# Edits to a nanobody against an Actinomycetes RNA-binding protein

The target is an RNA-binding protein from Actinomycetes, or possibly one domain of it.

Target sequence: MYVQTSYLPATKEIRDLLTELLDRDIQVSPSTPLAPTPNNPCTVAVYVDDTLQVTSVIAFDLALSAHAGAAIGLVPVTGAQAAIEERVLSETLRENVYEVLNIAASLFNKDGATHVRLYDAHHIGNPLPGDVLARALTLGRREDLAVEVGGYGPGRLSVVLVA

Starting nanobody, numbered sequentially along the chain: EVQLVESGGGLVQAGGSLRLSCAASGFTVSSYRMGWYRQAPGKQRVVVASIIRAGYTWYANSVKGRFTISRDNAKNTVYLQMNSLKPEDTAVYYCARIEFKGGVNEISWGQGTQVTVSS

Co-folded model of the target and the binder:
Amino acid sequence: MYVQTSYLPATKEIRDLLTELLDRDIQVSPSTPLAPTPNNPCTVAVYVDDTLQVTSVIAFDLALSAHAGAAIGLVPVTGAQAAIEERVLSETLRENVYEVLNIAASLFNKDGATHVRLYDAHHIGNPLPGDVLARALTLGRREDLAVEVGGYGPGRLSVVLVA
Amino acid sequence: EVQLVESGGGLVQAGGSLRLSCAASGFTVSSYRMGWYRQAPGKQRVVVASIIRAGYTWYANSVKGRFTISRDNAKNTVYLQMNSLKPEDTAVYYCARIEFKGGVNEISWGQGTQVTVSS
Repeated sequence: MYVQTSYLPATKEIRDLLTELLDRDIQVSPSTPLAPTPNNPCTVAVYVDDTLQVTSVIAFDLALSAHAGAAIGLVPVTGAQAAIEERVLSETLRENVYEVLNIAASLFNKDGATHVRLYDAHHIGNPLPGDVLARALTLGRREDLAVEVGGYGPGRLSVVLVA
Repeated sequence: EVQLVESGGGLVQAGGSLRLSCAASGFTVSSYRMGWYRQAPGKQRVVVASIIRAGYTWYANSVKGRFTISRDNAKNTVYLQMNSLKPEDTAVYYCARIEFKGGVNEISWGQGTQVTVSS
């Protein structure tokens, strides 16, 4: 019987991916568990294995969504700040965050681990399905980080294994 | 000593294709984030595509699926393949080297090449 388990990325691997992808200084530190709520909206990405079973979830809070989305797209920091103040991402920032989360699937793809890919992202401003929320709140196998995006600002992320 | 020289612009009918080239000298294109910006008449210069040092690409929503940025490290050249062109794509296109330094993006520009898309 062949058994594969999902890989939980190390903090350094998450920082290194974001540094490489956003081409700027990224600082990370441990944080409390990130919980998506109406008062703390998050972009929530769902990852699946080759059998379409959900393996993991990544959440970016509003601030990180705006800062990372702006950084990858070379949008000025004032555009990210406006999105945070308005509590809504423009179509451009939303699509940019999706691209970041699509590439972030590579964090899970290590030798011996279950292969995963991005299935869907639940964008800020849309209701989060109850099953997706429950997965984002799963305790145990997770990383919760405070992130500073150089030239932009702070935000928070979680990486949560559910399988 | 940093130079970026764009070529490949011109007049094309809507639905057509063009390939822009950016020949770089004084630095190695694979060591920097490289981008294509455009400036339409009366508008601000905006980024439409970039490629980072590791090779990941990013596209503005208005060109995604139609434009492709690439680089040829052996020729020290960056390309923008533009397909399914629309009149709204009419602009001067600039090659850019983007360096994050001292908390800001420092951008080195080429001279620009005109792209005109007719109906």

All structures and binding outcomes described here are computed predictions rather than experimental measurements.

## Trial 1. Position 33

The edit puts histidine in place of Arg33 in CDR1. The arginine rests against target Asp23 and Leu74, lies near the like-charged Arg24, and hydrogen-bonds to the backbone of Ala71 and Ile72. The binder with histidine is predicted to underperform the starting design by a wide margin. No reliable binding arrangement emerges. Histidine is probably too short to supply the backbone hydrogen bonds, which seem to outweigh any charge repulsion. Arg33 stays.

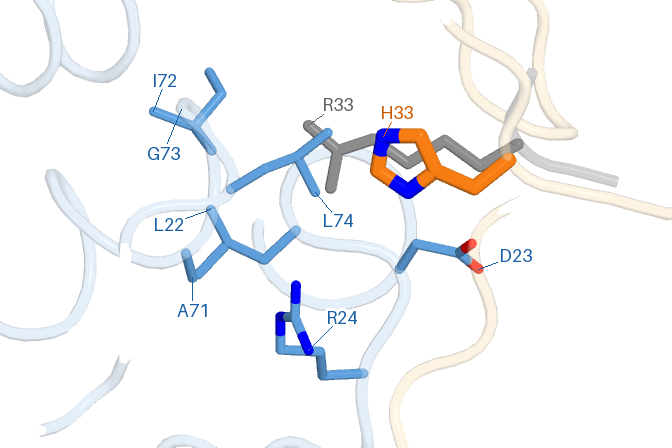
Histidine (orange) in place of Arg33 (gray), with target residues in blue, including Asp23, Arg24, Ala71, Ile72 and Leu74. Each close-up shows one of several predicted models, with close polar atoms joined by dashes; the text goes by what most predictions agree on, which may be fewer bonds.

## Trial 2. Position 105

Aspartate goes in place of Asn105, a CDR3 residue that hydrogen-bonds to target Arg24. The edit makes predicted binding much stronger. Asp105 forms a salt bridge with that arginine, and the likely benefit is a complementary charge added with almost no change in size. This variant becomes the best design so far.

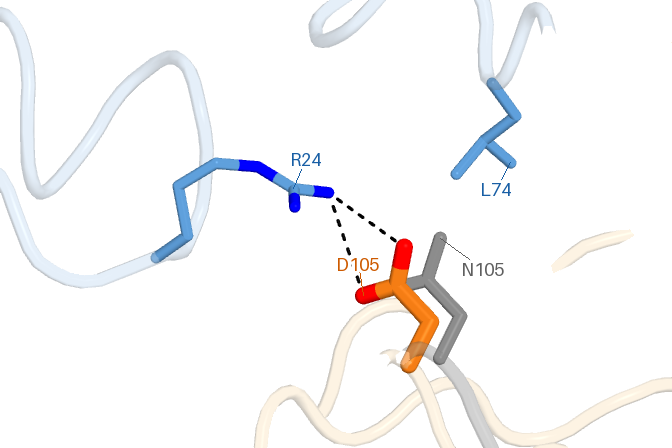
Aspartate in place of Asn105, with target Arg24 and Leu74.

## Trial 3. Position 100

This trial puts arginine in place of Phe100 in CDR3, whose ring lies against target loop residues Arg24, Asp25, Gly150 and Gly151. In this variant, predicted recognition of the target is far poorer than in the best design so far. The binder cannot be placed with confidence. Loss of the ring's packing is a plausible cause, perhaps compounded by repulsion from target Arg24.

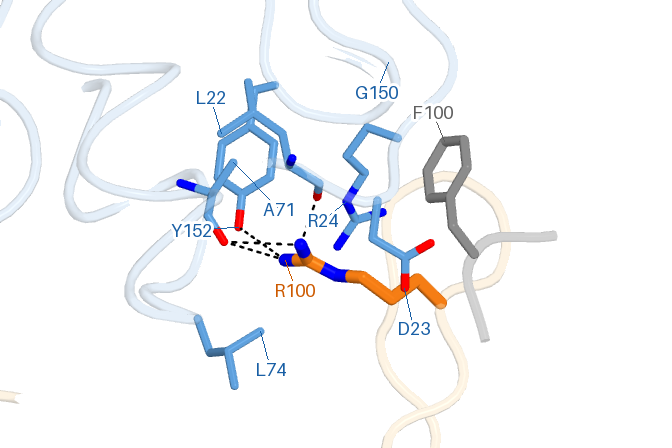
Arginine in place of Phe100, with target residues including Asp23, Arg24, Gly150 and Tyr152.

## Trial 4. Position 100

Glutamate is tried in place of Phe100, removing the same ring from target Arg24, Asp25, Gly150 and Gly151. The modelled interface after this edit is plausibly much less stable. Glu100 touches only target Arg24, although binder Ile52 gains contact with target Asp23. Since both charges fare badly, the position probably depends on a broad aromatic surface. Phe100 is retained.

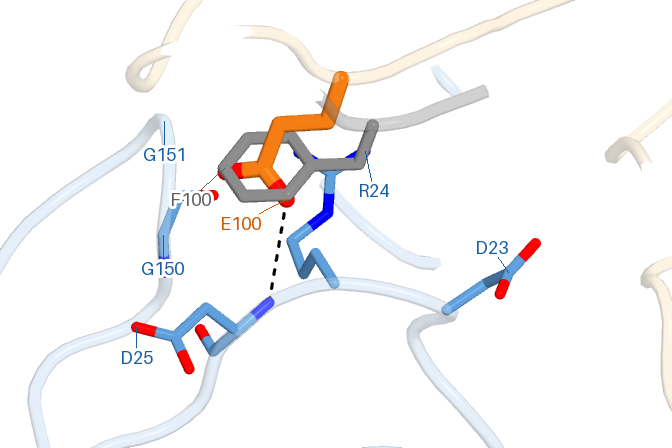
Glutamate in place of Phe100, with target Asp23, Arg24, Asp25, Gly150 and Gly151.

## Trial 5. Position 33

The edit is tryptophan in place of Arg33, which in the best design so far contacts target Asp23 and Leu74 and hydrogen-bonds to the Ala71 backbone. Per the model, tryptophan probably lowers affinity sharply. The complex has no dependable geometry. Like histidine, this rigid ring may be unable to reach the target backbone as a long, flexible arginine does. The edit is dropped.

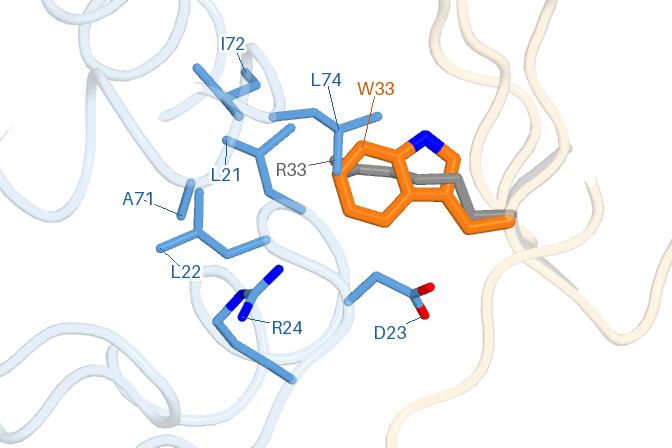
Tryptophan in place of Arg33, overlaid on the earlier design's pose, with target residues including Asp23, Ala71 and Leu74.

## Trial 6. Positions 33, 56 and 100

This trial combines tryptophan in place of Arg33, tryptophan in place of Tyr56 and glutamine in place of Phe100. Tyr56, in CDR2, touches Ile103 on a target helix, while Arg33 and Phe100 make the contacts just described. The binder with these edits is predicted to fall far short of the best design so far. Its position on the target is uncertain. Tryptophan at 33 is damaging alone and could suffice as the explanation, so the other edits cannot be judged. None is kept.

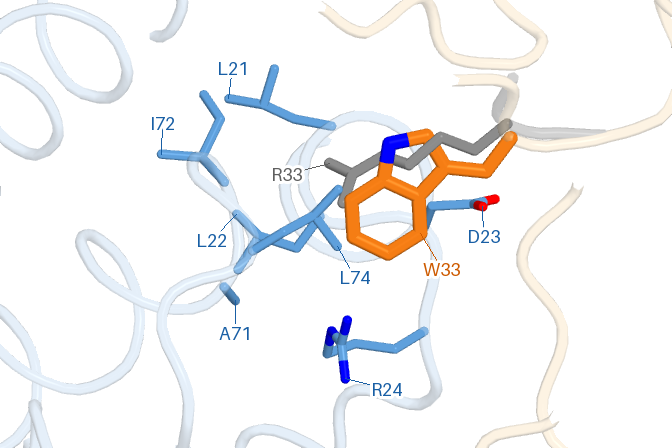
Tryptophan in place of Arg33, with this variant overlaid on the earlier design's pose beside target residues including Asp23, Arg24 and Leu74.

## Trial 7. Positions 52, 56 and 58

CDR2 receives tyrosine in place of Ile52, leucine in place of Tyr56 and histidine in place of Trp58. Ile52 touches target Leu21, and Tyr56 touches target Ile103. Trp58 covers target Ile72, Gly73 and Asn96, hydrogen-bonding to the last. Together the edits make predicted binding much weaker.

Tyr52 contacts target Leu21 and Asp23 and hydrogen-bonds to the Leu21 backbone. His58 touches target Ile72 and hydrogen-bonds to Asn96 and Glu99. However, Leu56 finds no lasting partner, and binder Ala54 loses contact with target Glu20. The added hydrogen bonds may not repay the lost packing, though no single edit can be blamed. All are discarded.

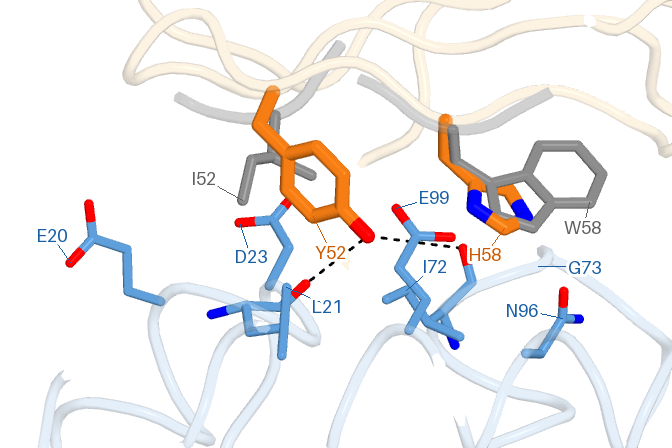
Histidine in place of Trp58 and tyrosine in place of Ile52, with target residues including Leu21, Asp23, Ile72, Asn96 and Glu99.

## Trial 8. Positions 52, 58 and 105

The edits are threonine in place of Ile52, phenylalanine in place of Trp58 and asparagine in place of Asp105. Beforehand, Ile52 touches target Leu21, Trp58 covers target Ile72, Gly73 and Asn96, and Asp105 pairs with target Arg24. In this variant, predicted recognition of the target is improved over the best design so far.

Thr52 hydrogen-bonds to the backbone of target Glu20 and touches Asp23. Phe58 keeps the tryptophan's packing without its hydrogen bond. Elsewhere, binder Arg53 adds packing and a backbone hydrogen bond with target Asp23, and binder Tyr56 reaches target Leu17. Asn105 gives up the salt bridge, and binder Phe100 loses target Asp25. A closer fit of CDR2 may outweigh these losses, but the individual contributions are unresolved. All three edits are carried forward.

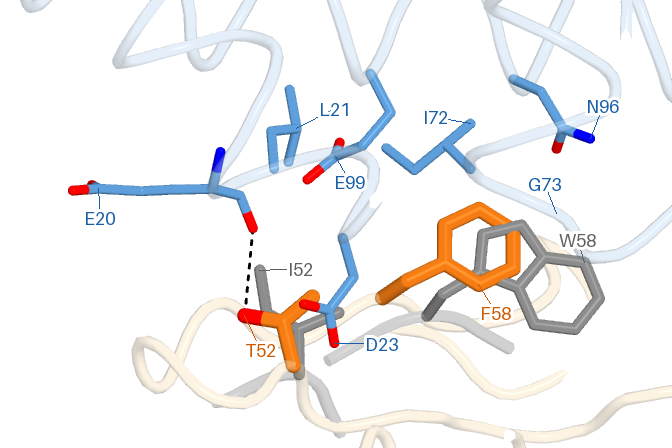
Phenylalanine in place of Trp58 and threonine in place of Ile52, with target residues including Glu20, Asp23, Ile72, Gly73 and Asn96.

## Trial 9. Position 105

Aspartate goes in place of Asn105, which now only grazes target Arg24, Leu74 and Tyr152. With this edit, the binder's predicted affinity rises. The salt bridge to target Arg24 returns, as does the contact of binder Phe100 with target Asp25. A gain in two different backgrounds supports charge pairing as the cause. This becomes the best design so far.

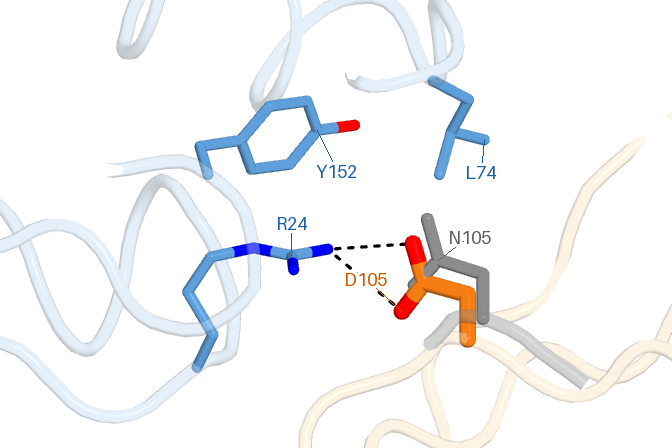
Aspartate in place of Asn105, with target Arg24, Leu74 and Tyr152.

## Trial 10. Positions 50, 54 and 56

CDR2 takes arginine in place of Ser50 and aspartate in place of both Ala54 and Tyr56. Ser50 brushes target Ile72 and Leu74, Ala54 touches target Glu20, and Tyr56 lies across target Leu17, Glu20, Leu21 and Ile103. The edited binder is predicted to underperform the best design so far severely. No trustworthy complex is obtained. The aspartates might repel target Glu20, the tyrosine's packing may be missed, or arginine might crowd the interface. These possibilities cannot be separated, and the edits are dropped.

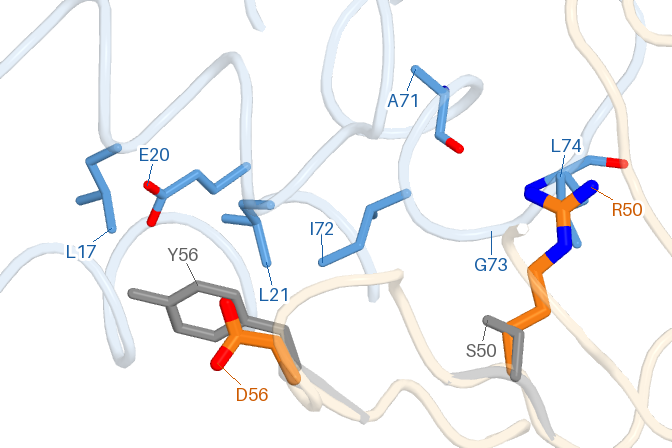
Aspartate in place of Tyr56 and arginine in place of Ser50, overlaid on the earlier design's pose, with target residues including Leu17, Glu20, Leu21, Ile72 and Leu74.

## Trial 11. Position 100

Tyrosine is put in place of Phe100, which rests on target Arg24, Asp25, Gly150 and Gly151. The edit makes no appreciable difference to predicted binding. Tyr100 covers much the same surface and hydrogen-bonds to the backbone of target Gly151. The shared ring probably does the work, with the hydroxyl adding little. Phe100 remains.

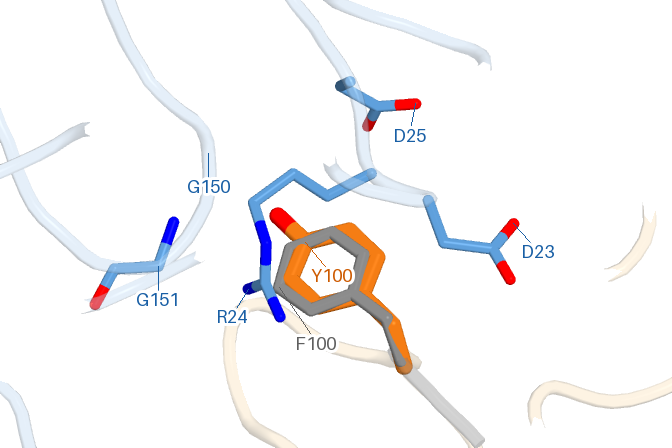
Tyrosine in place of Phe100, with target Asp23, Arg24, Asp25, Gly150 and Gly151.

## Trial 12. Position 58

The edit is glutamine in place of Phe58, whose ring contacts target Ile72, Gly73 and Asn96. The modelled interface afterwards is plausibly less stable. Gln58 touches only target Ile72. Binder Thr52 also loses its hydrogen bond to target Glu20, and framework Asn61 its packing against target Glu95. A flexible polar side chain probably covers this patch less well than a flat hydrophobic ring. Phe58 is kept.

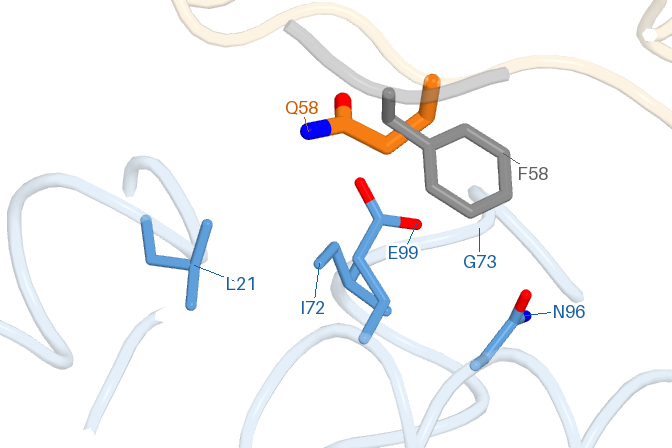
Glutamine in place of Phe58, with target residues including Ile72, Gly73 and Asn96.

## Trial 13. Position 54

Arginine goes in place of Ala54, which sits against Glu20 on a target helix. Per the model, this edit probably lowers affinity. Arg54 forms a salt bridge with that glutamate, and framework Val47 gains contact with target Leu74, but binder Thr52 loses its hydrogen bond to the target Glu20 backbone. The larger side chain may disturb the fit of CDR2 by more than the charge pair repays. Ala54 stays.

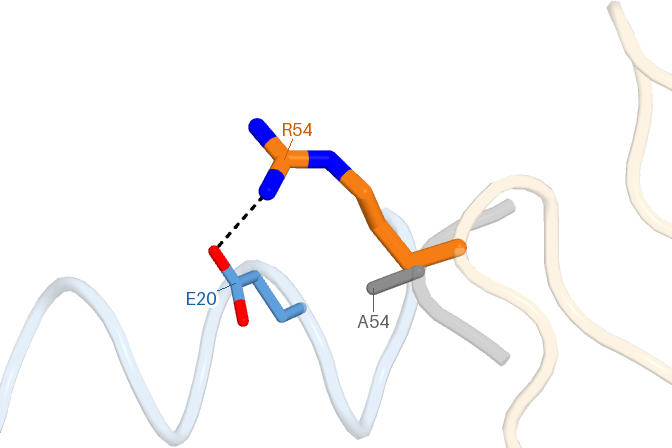
Arginine in place of Ala54, with target Glu20.

## Trial 14. Position 103

Threonine is tried in place of Gly103, a CDR3 residue in marginal contact with target Gly151. With this edit, predicted affinity stays about where it was. Thr103 likewise only skims that glycine, suggesting a position at the edge of the interface. The edit is not adopted.

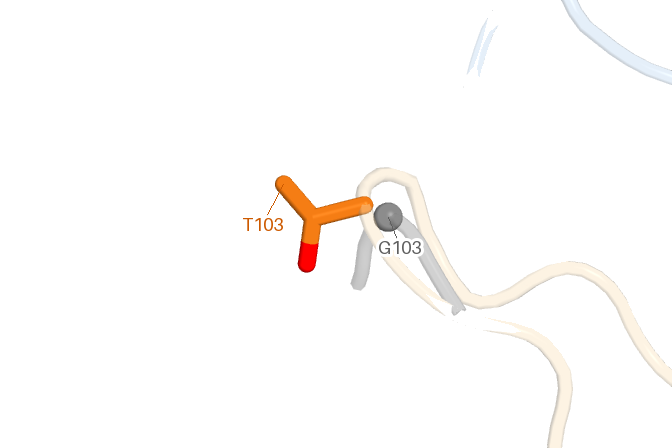
Threonine in place of Gly103, with no target residue near enough to be drawn.

## Trial 15. Positions 53, 56 and 57

CDR2 receives tyrosine in place of Arg53, asparagine in place of Tyr56 and leucine in place of Thr57. Arg53 holds target Asp23 through a salt bridge, packing and a backbone hydrogen bond. Tyr56 covers target Leu17, Glu20, Leu21 and Ile103, while Thr57 scarcely reaches target Glu99. The binder with these edits is predicted to bind far more weakly than the best design so far.

Tyr53 merely brushes target Asp23, Asn56 only hydrogen-bonds to the target Glu20 backbone, and Leu57 makes no persistent contact. Binder Thr52 loses its hold on target Glu20 and Asp23. The lost salt bridge and aromatic packing are likely contributors, although neither is isolated. The edits are discarded.

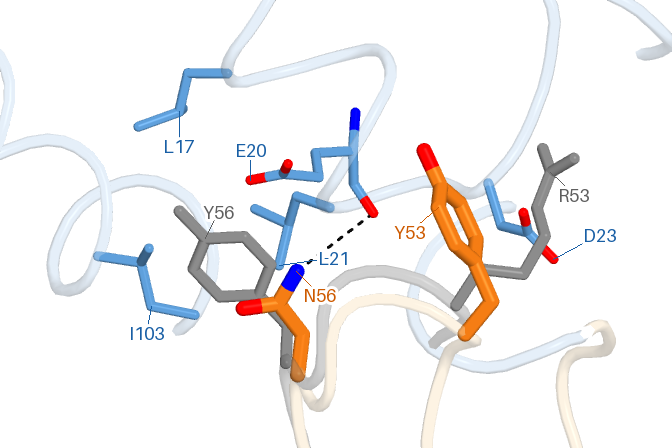
Asparagine in place of Tyr56 and tyrosine in place of Arg53, with target Leu17, Glu20, Leu21, Asp23 and Ile103.

## The final design

The best design overall comes from trial 9, with threonine in place of Ile52, phenylalanine in place of Trp58 and aspartate in place of Asn105. It is predicted to bind far better than the starting nanobody, and its interface is modelled with confidence.

Final sequence: EVQLVESGGGLVQAGGSLRLSCAASGFTVSSYRMGWYRQAPGKQRVVVASITRAGYTFYANSVKGRFTISRDNAKNTVYLQMNSLKPEDTAVYYCARIEFKGGVDEISWGQGTQVTVSS

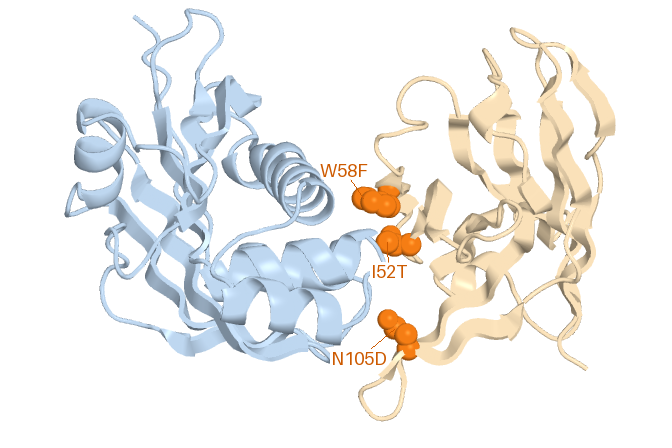
The final complex, with the target pale blue, the binder pale orange and the side chains that differ from the start as orange spheres.

## What this target wants from a binder

The predictions favor complementary charges at the target's Asp23–Arg24 loop, supplied by binder Arg53 and Asp105. They also favor arginine at 33, which reaches the backbone of target Ala71 and Ile72, and phenylalanine or tyrosine at 100. In CDR2, a hydrophobic ring at 58 and small residues at 52 and 54 appear to fit, while Tyr56 covers a largely hydrophobic helical patch. Evidence for positions 52, 53 and 56 comes only from combined edits. Framework Asn61 and Lys64 add polar contacts with target Glu95 and Glu99, but are untested.

The predictions disfavor histidine or tryptophan at 33, either charge at 100, glutamine at 58 and arginine at 54. Every combination that replaces Tyr56 also fares badly. Added hydrogen bonds and salt bridges appear worthwhile only where the surrounding fit is preserved.